Target, a cytosolic protein from Psychroflexus: MGLIDKIFGKKETEESQNPSLWKKLTSTDQINVIKDLSKDKKIIIFKHSTRCGISGMVWRQFQSKVKDREDVLYFYVDILAHRDVSDALMHEFQVIHQSPQLIILDNELVVSHASHSAINAIDF

Starting binder, a 115-residue nanobody: EVQLVESGGGLVQTGDSLRLSCAASGSIVSRSSMAWFRQAPGKQRELVARVTIDGKASYADFAKVRFTISRDTAKQTVYLQMSSLRPEDTAVYYCAVIHDVDLYWGQGTQVTVSS

In silico complex, binder last:
Amino acid sequence: MGLIDKIFGKKETEESQNPSLWKKLTSTDQINVIKDLSKDKKIIIFKHSTRCGISGMVWRQFQSKVKDREDVLYFYVDILAHRDVSDALMHEFQVIHQSPQLIILDNELVVSHASHSAINAIDF
Amino acid sequence: EVQLVESGGGLVQTGDSLRLSCAASGSIVSRSSMAWFRQAPGKQRELVARVTIDGKASYADFAKVRFTISRDTAKQTVYLQMSSLRPEDTAVYYCAVIHDVDLYWGQGTQVTVSS
Repeated sequence: MGLIDKIFGKKETEESQNPSLWKKLTSTDQINVIKDLSKDKKIIIFKHSTRCGISGMVWRQFQSKVKDREDVLYFYVDILAHRDVSDALMHEFQVIHQSPQLIILDNELVVSHASHSAINAIDF
Repeated sequence: EVQLVESGGGLVQTGDSLRLSCAASGSIVSRSSMAWFRQAPGKQRELVARVTIDGKASYADFAKVRFTISRDTAKQTVYLQMSSLRPEDTAVYYCAVIHDVDLYWGQGTQVTVSS
């Protein structure tokens, strides 16, 4: 276990920082599941565009703030690959689409949302 | 490989009761959250009920009063007891395994409620 591995591990791709913590949303059926889960846990949804450098920077910064907590579940959406999920989130929760965008659910309701650089000012 | 086989659907009348069954392969029911979804003609598939590994159930608002999800871990079977059925309950009902948030589907069983 070298020092280089530990240093470069922190600079890996956005999806490798905490891979077991973040789960992908790839189907609109999953929106029903996360709404149900929000009755017991706080739900964090990060909508991300892989073609936008600002989205990537915001995502990496946000991941450095995230901790594994028993009361929080973390999900992300690749909005280029899964436009249907992104659209369904907008319609279900009445939050106009932005990218990148953070949506926080509690008890089936949006309790906070932020877009772009404002994402990294959010406490939860 | 997950195998889910739904049964118990059919044509019934308004007010009837019906019990759906979902036979699962291996020890899936013991190790996973299980759910019932339904899809009515022309509509999006929607969650009906979910039961956790610990046996706790949760329901969509439309199902809270009339439907009960349960499981028998010895038989590796999940049930949906439906009562006071209405024409709007007409749908294909799907059993699903939930692993984290990933869904694995059965083939579905048709329930048709006539007025």

The site centers on a helical stretch of the target that carries D29, Q30, N32, V33, I34, D36, L37, K39 and D40, with the loop residues K23 to L25 and the strand residue F75 alongside. Numbering is sequential along each chain and follows no antibody scheme. All structures and binding outcomes here are computed, not measured.

In the starting complex, the binder's CDR3 meets target K23, D29, Q30, V33 and F75, while R50 and S58 in its CDR2 engage target D36. From the binder's framework, R45 and W105 contact target D29, and L47 lies against target N32 and D36. Every substitution is made in the binder, and each variant is compared with the baseline, the best design up to that point.

## Variant 1: V101W+L103G

The modeled complex suggests that V101W+L103G greatly loosens binding relative to the starting design. In the baseline, binder V101 rests against target F75 and makes a backbone hydrogen bond to target Q30, while binder L103 covers target D29, Q30 and V33. The variant cannot be placed reliably on the target. Tryptophan may crowd the site, and glycine removes a nonpolar side chain while making CDR3 more flexible, but their effects cannot be separated here.

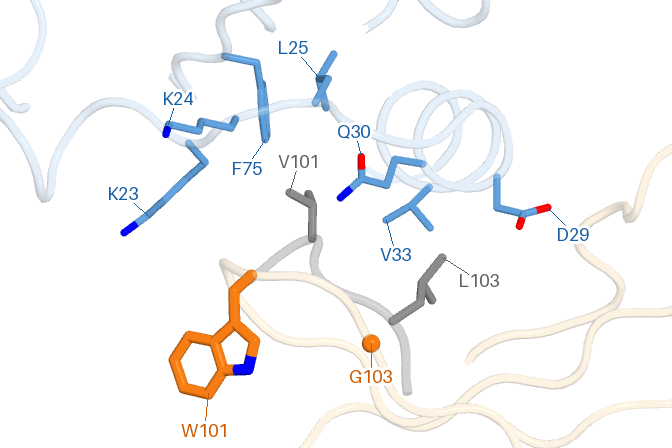
V101W+L103G laid onto the earlier pose near target D29, Q30, V33 and F75, with old side chains in gray, new ones in orange and target residues in blue. In every panel, a dashed line is a polar contact in that particular model; some don't hold up in repeat predictions, and the text doesn't count them.

## Variant 2: S58H

If you make S58H, predicted binding drops sharply. Binder S58, in CDR2, hydrogen-bonds to target D36, and with histidine there the model finds no dependable binding arrangement. The ring is probably too bulky to stand in for a small hydroxyl beside that carboxylate.

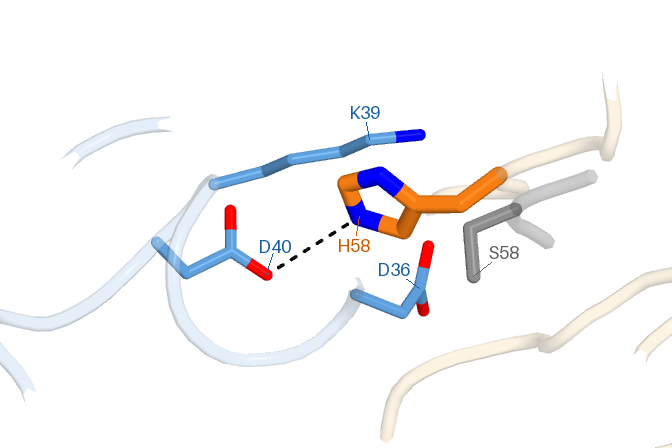
S58H with target D36, K39 and D40.

## Variant 3: S58T

The S58T variant is predicted to be a weaker binder than the baseline. Threonine keeps the hydroxyl and its hydrogen bond to target D36, so the contacts do not explain the loss.

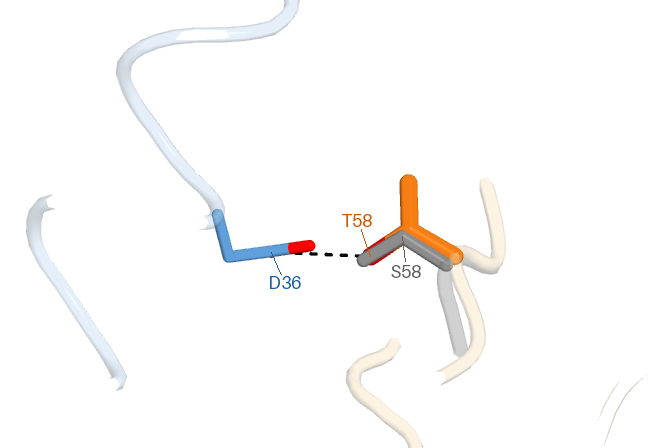
S58T with target D36.

## Variant 4: D54G

With D54G, the binder's predicted hold loosens greatly. Binder D54, in CDR2, has no consistent contact with the target, yet the glycine variant yields no trustworthy complex. An effect on the shape of the loop is possible, but no lost contact accounts for the result.

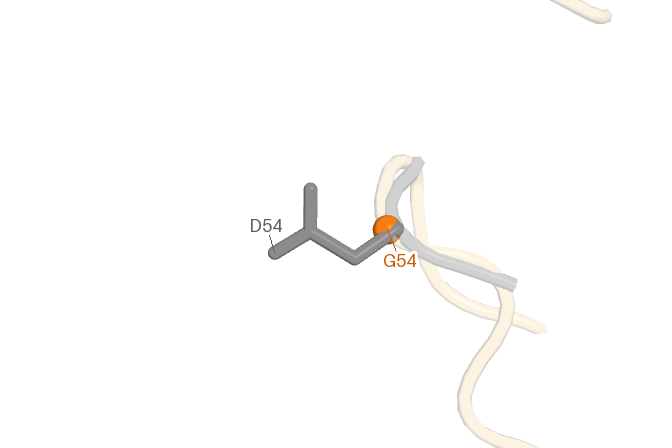
D54G laid onto the earlier pose, with no target residue close enough to draw.

## Variant 5: Y59H

Judged against the baseline, Y59H confers essentially no change in predicted binding. Tyrosine and histidine at this CDR2 position both only graze target K39. The binder shifts and picks up contacts elsewhere: its S58 hydrogen-bonds to target K39, its R31 meets target F8, and its Y104 meets target L3. These bring no net benefit, and the starting design remains the baseline.

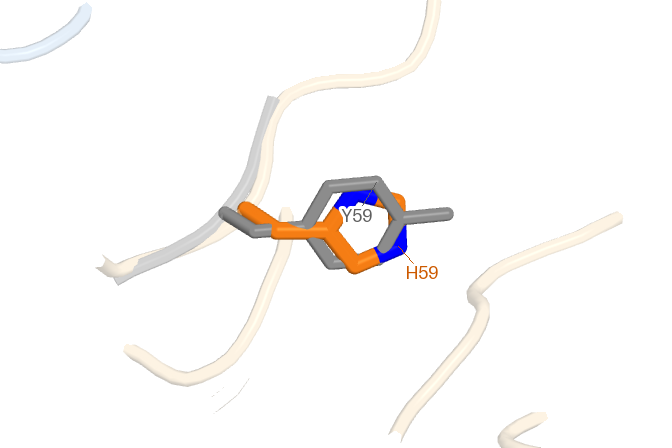
Y59H, with the old binder laid onto the new pose and no target residue close enough to draw.

## Variant 6: I98Y

Modeling suggests that I98Y loosens binding considerably. Binder I98, in CDR3, makes a compact nonpolar contact with target V33, whereas the tyrosine variant has no well-defined position on the target. A long aromatic side chain with a polar tip likely fits poorly against this valine.

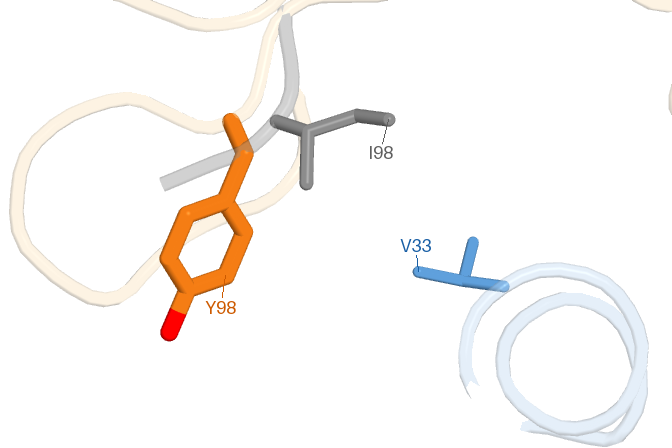
I98Y laid onto the earlier pose beside target V33.

## Variant 7: V101S

Make V101S, and expected binding falls a long way. Valine supplies a nonpolar surface against target F75, and with serine the complex cannot be modeled with confidence. Serine has the same backbone groups available for the hydrogen bond to target Q30, so the likely cause is its small, polar side chain, which offers little to a phenyl ring.

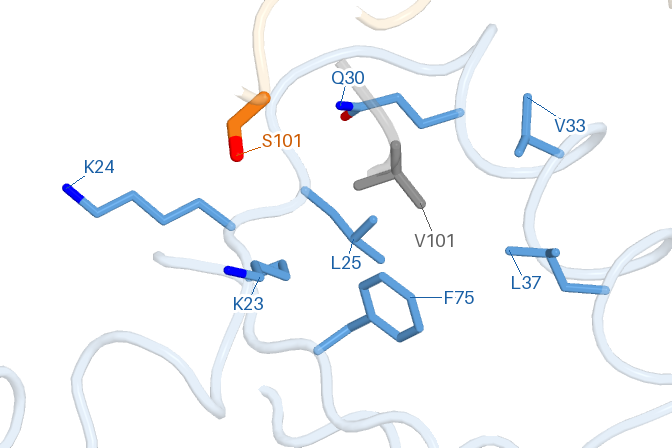
V101S laid onto the earlier pose among target L25, Q30, V33, L37 and F75.

## Variant 8: Y59K+V101S

Built from the same baseline, Y59K+V101S is predicted to be a much weaker binder. Lysine at binder position 59 would put a positive charge near target K39, and serine again removes the valine that meets target F75. No reliable complex emerges. Since V101S does this alone, the variant says little about Y59K.

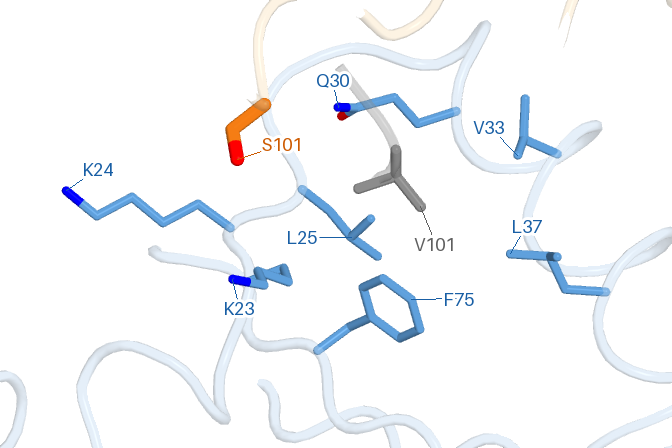
The V101S substitution of this variant laid onto the earlier pose near target Q30, V33 and F75.

## Variant 9: S58T+V101I

With S58T+V101I, the modeled hold on the target tightens. Binder T58 preserves the hydrogen bond to target D36. Binder I101 retains the backbone hydrogen bond to target Q30 and the contact with F75, and now also nestles against target Q30, V33 and I34. The binder shifts, bringing its D61 close to target E108, a potentially unfavorable meeting of negative charges.

Because S58T alone is predicted to weaken binding, the fuller nonpolar contact of isoleucine is the likelier source of the gain, although V101I is not tested alone. Both substitutions enter the baseline.

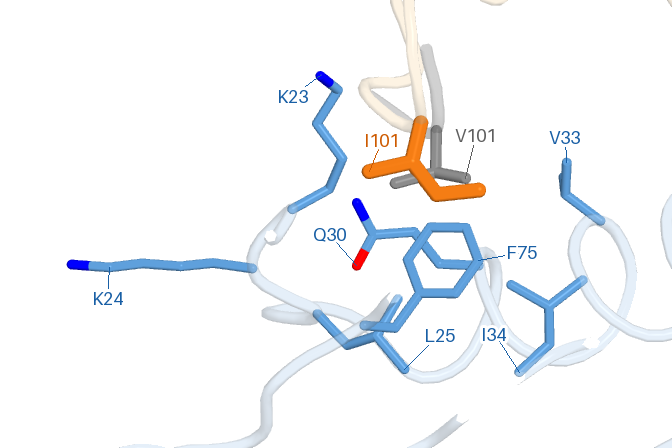
V101I with target Q30, V33, I34 and F75, the old binder laid onto the new pose.

## Variant 10: K56R

Compared with the new baseline, K56R leaves predicted binding about the same. Lysine and arginine at this CDR2 position each form a salt bridge with target D40, so either positive group appears to serve. The baseline keeps K56.

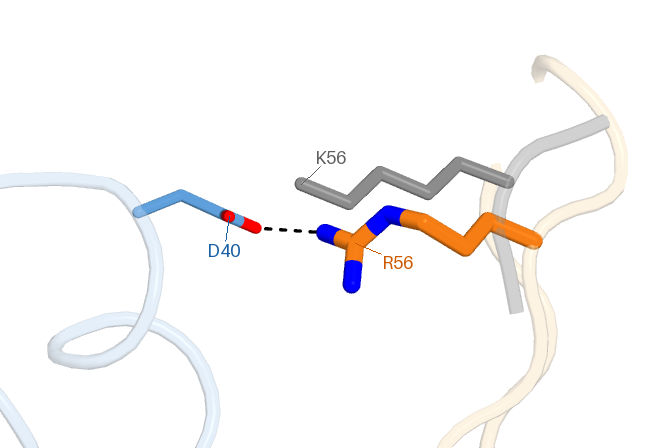
K56R with target D40.

## Variant 11: I53V+I101V

The modeled complex suggests that I53V+I101V greatly loosens binding. Binder position 53, in CDR2, makes no sustained target contact with either side chain. Valine at binder position 101 still reaches target Q30 and F75 and keeps the backbone hydrogen bond, but gives up target V33 and I34. That lost nonpolar contact is a plausible cause, though this pair alone cannot establish it.

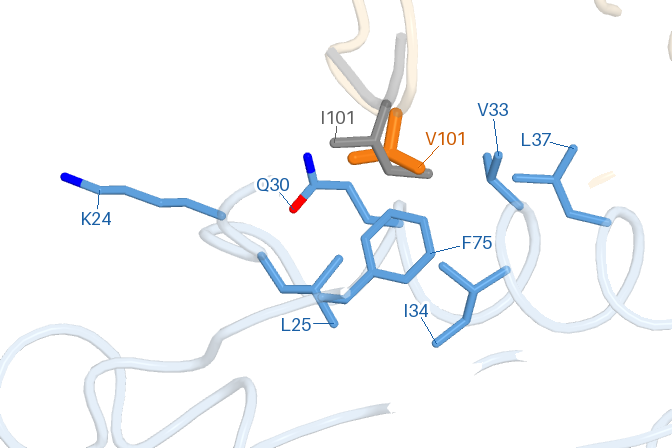
I101V with target L25, Q30, V33, I34 and F75.

## Variant 12: I53V

If you make I53V by itself, predicted binding goes up. Neither residue touches the target consistently, so the contacts leave the gain unexplained. The result does clarify the previous variant: the two differ only at binder position 101, which ties that large loss to replacing isoleucine with valine. I53V joins the baseline.

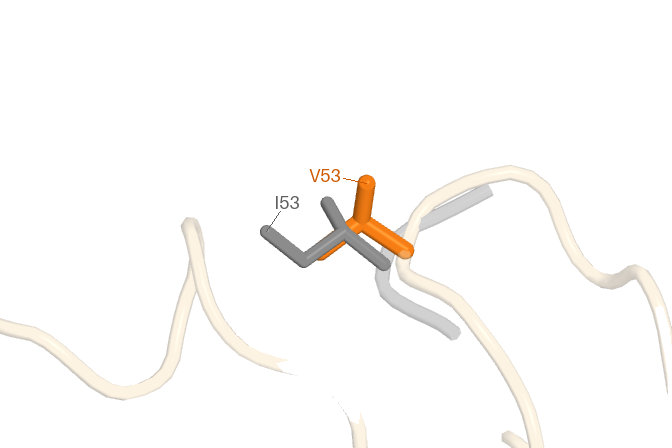
I53V, with no target residue close enough to draw.

## Variant 13: L103I

The L103I variant, built on that baseline, is predicted to be the stronger binder. Isoleucine keeps leucine's contacts with target D29 and Q30 but no longer touches V33. Meanwhile, binder D100 regains the salt bridge with target K23 that it makes in the starting design. Branching closer to the backbone may settle CDR3 in a shape that favors this charge pair. L103I is carried forward.

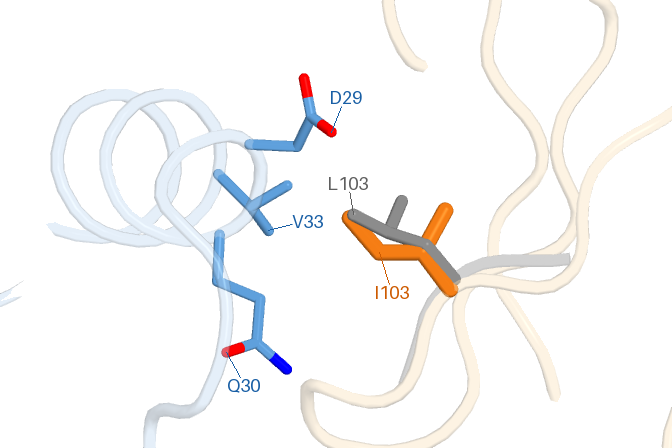
L103I with target D29, Q30 and V33.

## Variant 14: D54G

With D54G on the current baseline, the predicted hold is essentially unchanged. Neither aspartate nor glycine makes a lasting contact with the target. The same substitution causes a large predicted loss in the starting design, so its effect seems to depend on the rest of the binder, in a way the contacts do not reveal. D54 stays.

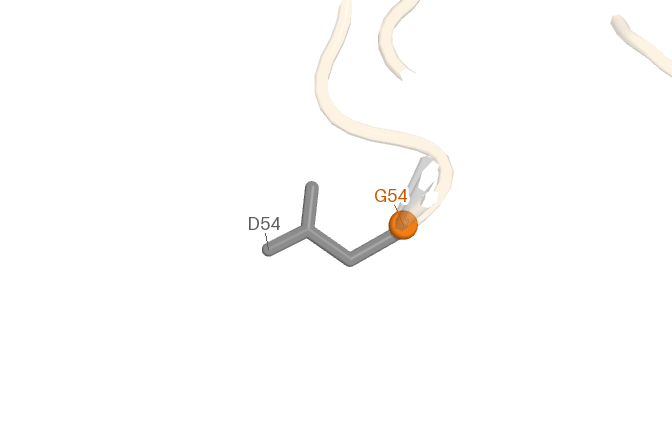
D54G, with no target residue near enough to be shown.

## Variant 15: R50W+I98L

Judged against the baseline, R50W+I98L confers greatly diminished binding in the prediction, and the binder's placement becomes uncertain. Tryptophan cannot reproduce the salt bridge from binder R50 to target D36, while leucine changes the shape of the side chain that meets target V33. Losing the charge pair is an obvious suspect, but neither substitution is tested alone.

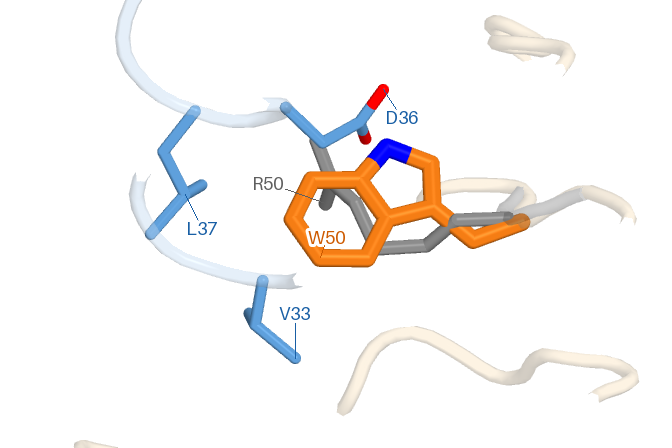
R50W laid onto the earlier pose near target V33, D36 and L37.

## Variant 16: I101L

The model suggests that I101L loosens binding by a wide margin. In the current baseline, binder I101 contacts target L25, Q30, V33, I34 and F75. Leucine keeps these contacts and the backbone hydrogen bond to Q30, except that it misses I34. The two side chains have the same size and similar hydrophobicity, so shape appears to be decisive. Valine also misses target I34 and also falls well short of isoleucine.

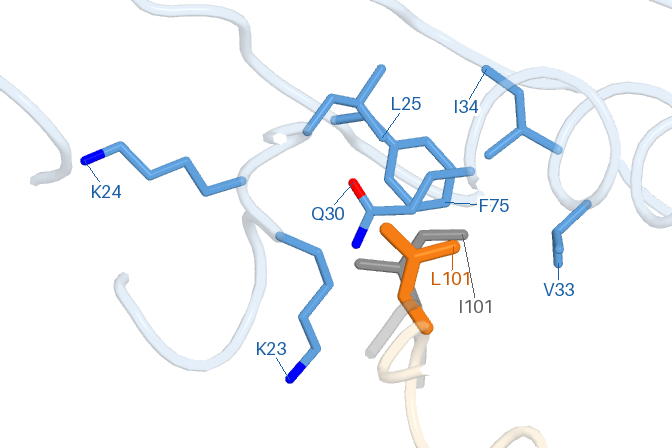
I101L with target L25, Q30, V33, I34 and F75.

## Variant 17: I101W

If you make I101W, predicted binding goes down steeply. Tryptophan still touches target V33 and F75 and reaches K23 and L37, but it loses L25, I34 and Q30, including the backbone hydrogen bond. Binder D100 also stops resting against target K23. The large ring probably cannot sit where isoleucine does and disturbs the neighboring part of CDR3.

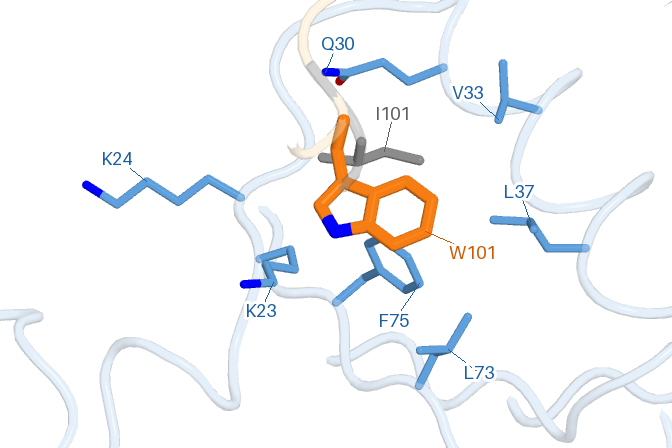
I101W with target K23, Q30, V33, L37 and F75.

## The resulting design

The best design overall is variant 13, which carries I53V+S58T+V101I+L103I. It is predicted to bind far better than the starting design, and its interface is modeled with confidence.

Final sequence: EVQLVESGGGLVQTGDSLRLSCAASGSIVSRSSMAWFRQAPGKQRELVARVTVDGKATYADFAKVRFTISRDTAKQTVYLQMSSLRPEDTAVYYCAVIHDIDIYWGQGTQVTVSS

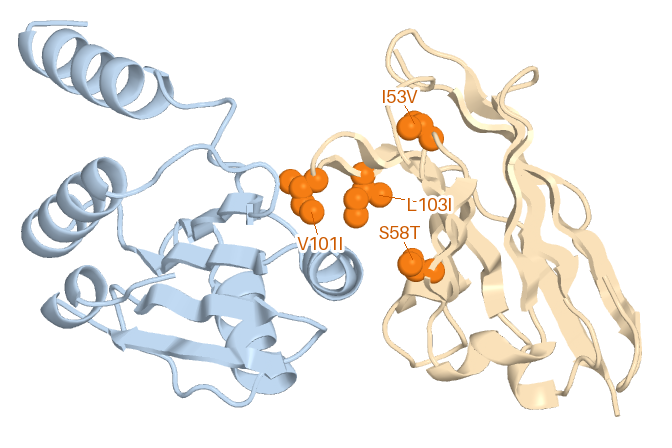
The whole final complex, with the target in pale blue, the binder in pale orange and the side chains that differ from the start as orange spheres.

## What the target wants

The predictions favor, above all, a closely fitted nonpolar side chain at binder position 101. Isoleucine fits the patch formed by target L25, Q30, V33, I34 and F75 while its backbone hydrogen-bonds to Q30. Valine appears too short, leucine differently branched, tryptophan too large and serine too small and polar. Beside it, the models favor compact aliphatic residues: binder I98 against target V33, and binder I103 against target D29 and Q30.

Around this core, the favored design matches the target's charges. Binder R45, R50 and K56 pair with target D29, D36 and D40, respectively, and binder D100 pairs with target K23. Arginine serves about as well as lysine at position 56. Binder position 58 offers a small hydroxyl side chain to target D36, though threonine is not shown to improve on serine. The backbone of binder Y59 hydrogen-bonds to target K39, and framework L47 and W105 lie against the target helix. R45, L47, D100 and W105 are never varied, so their importance rests on modeled contacts alone.

The predictions argue against large rings at binder positions 58, 98 and 101. They also advise caution in removing the charge at R50 or the side chain at 103, although each is tried only alongside another substitution. Binder positions 53 and 54 can affect predicted binding without steady target contact: valine is favored at 53, and glycine at 54 is neutral at best, so changes there need checking in the design that will carry them.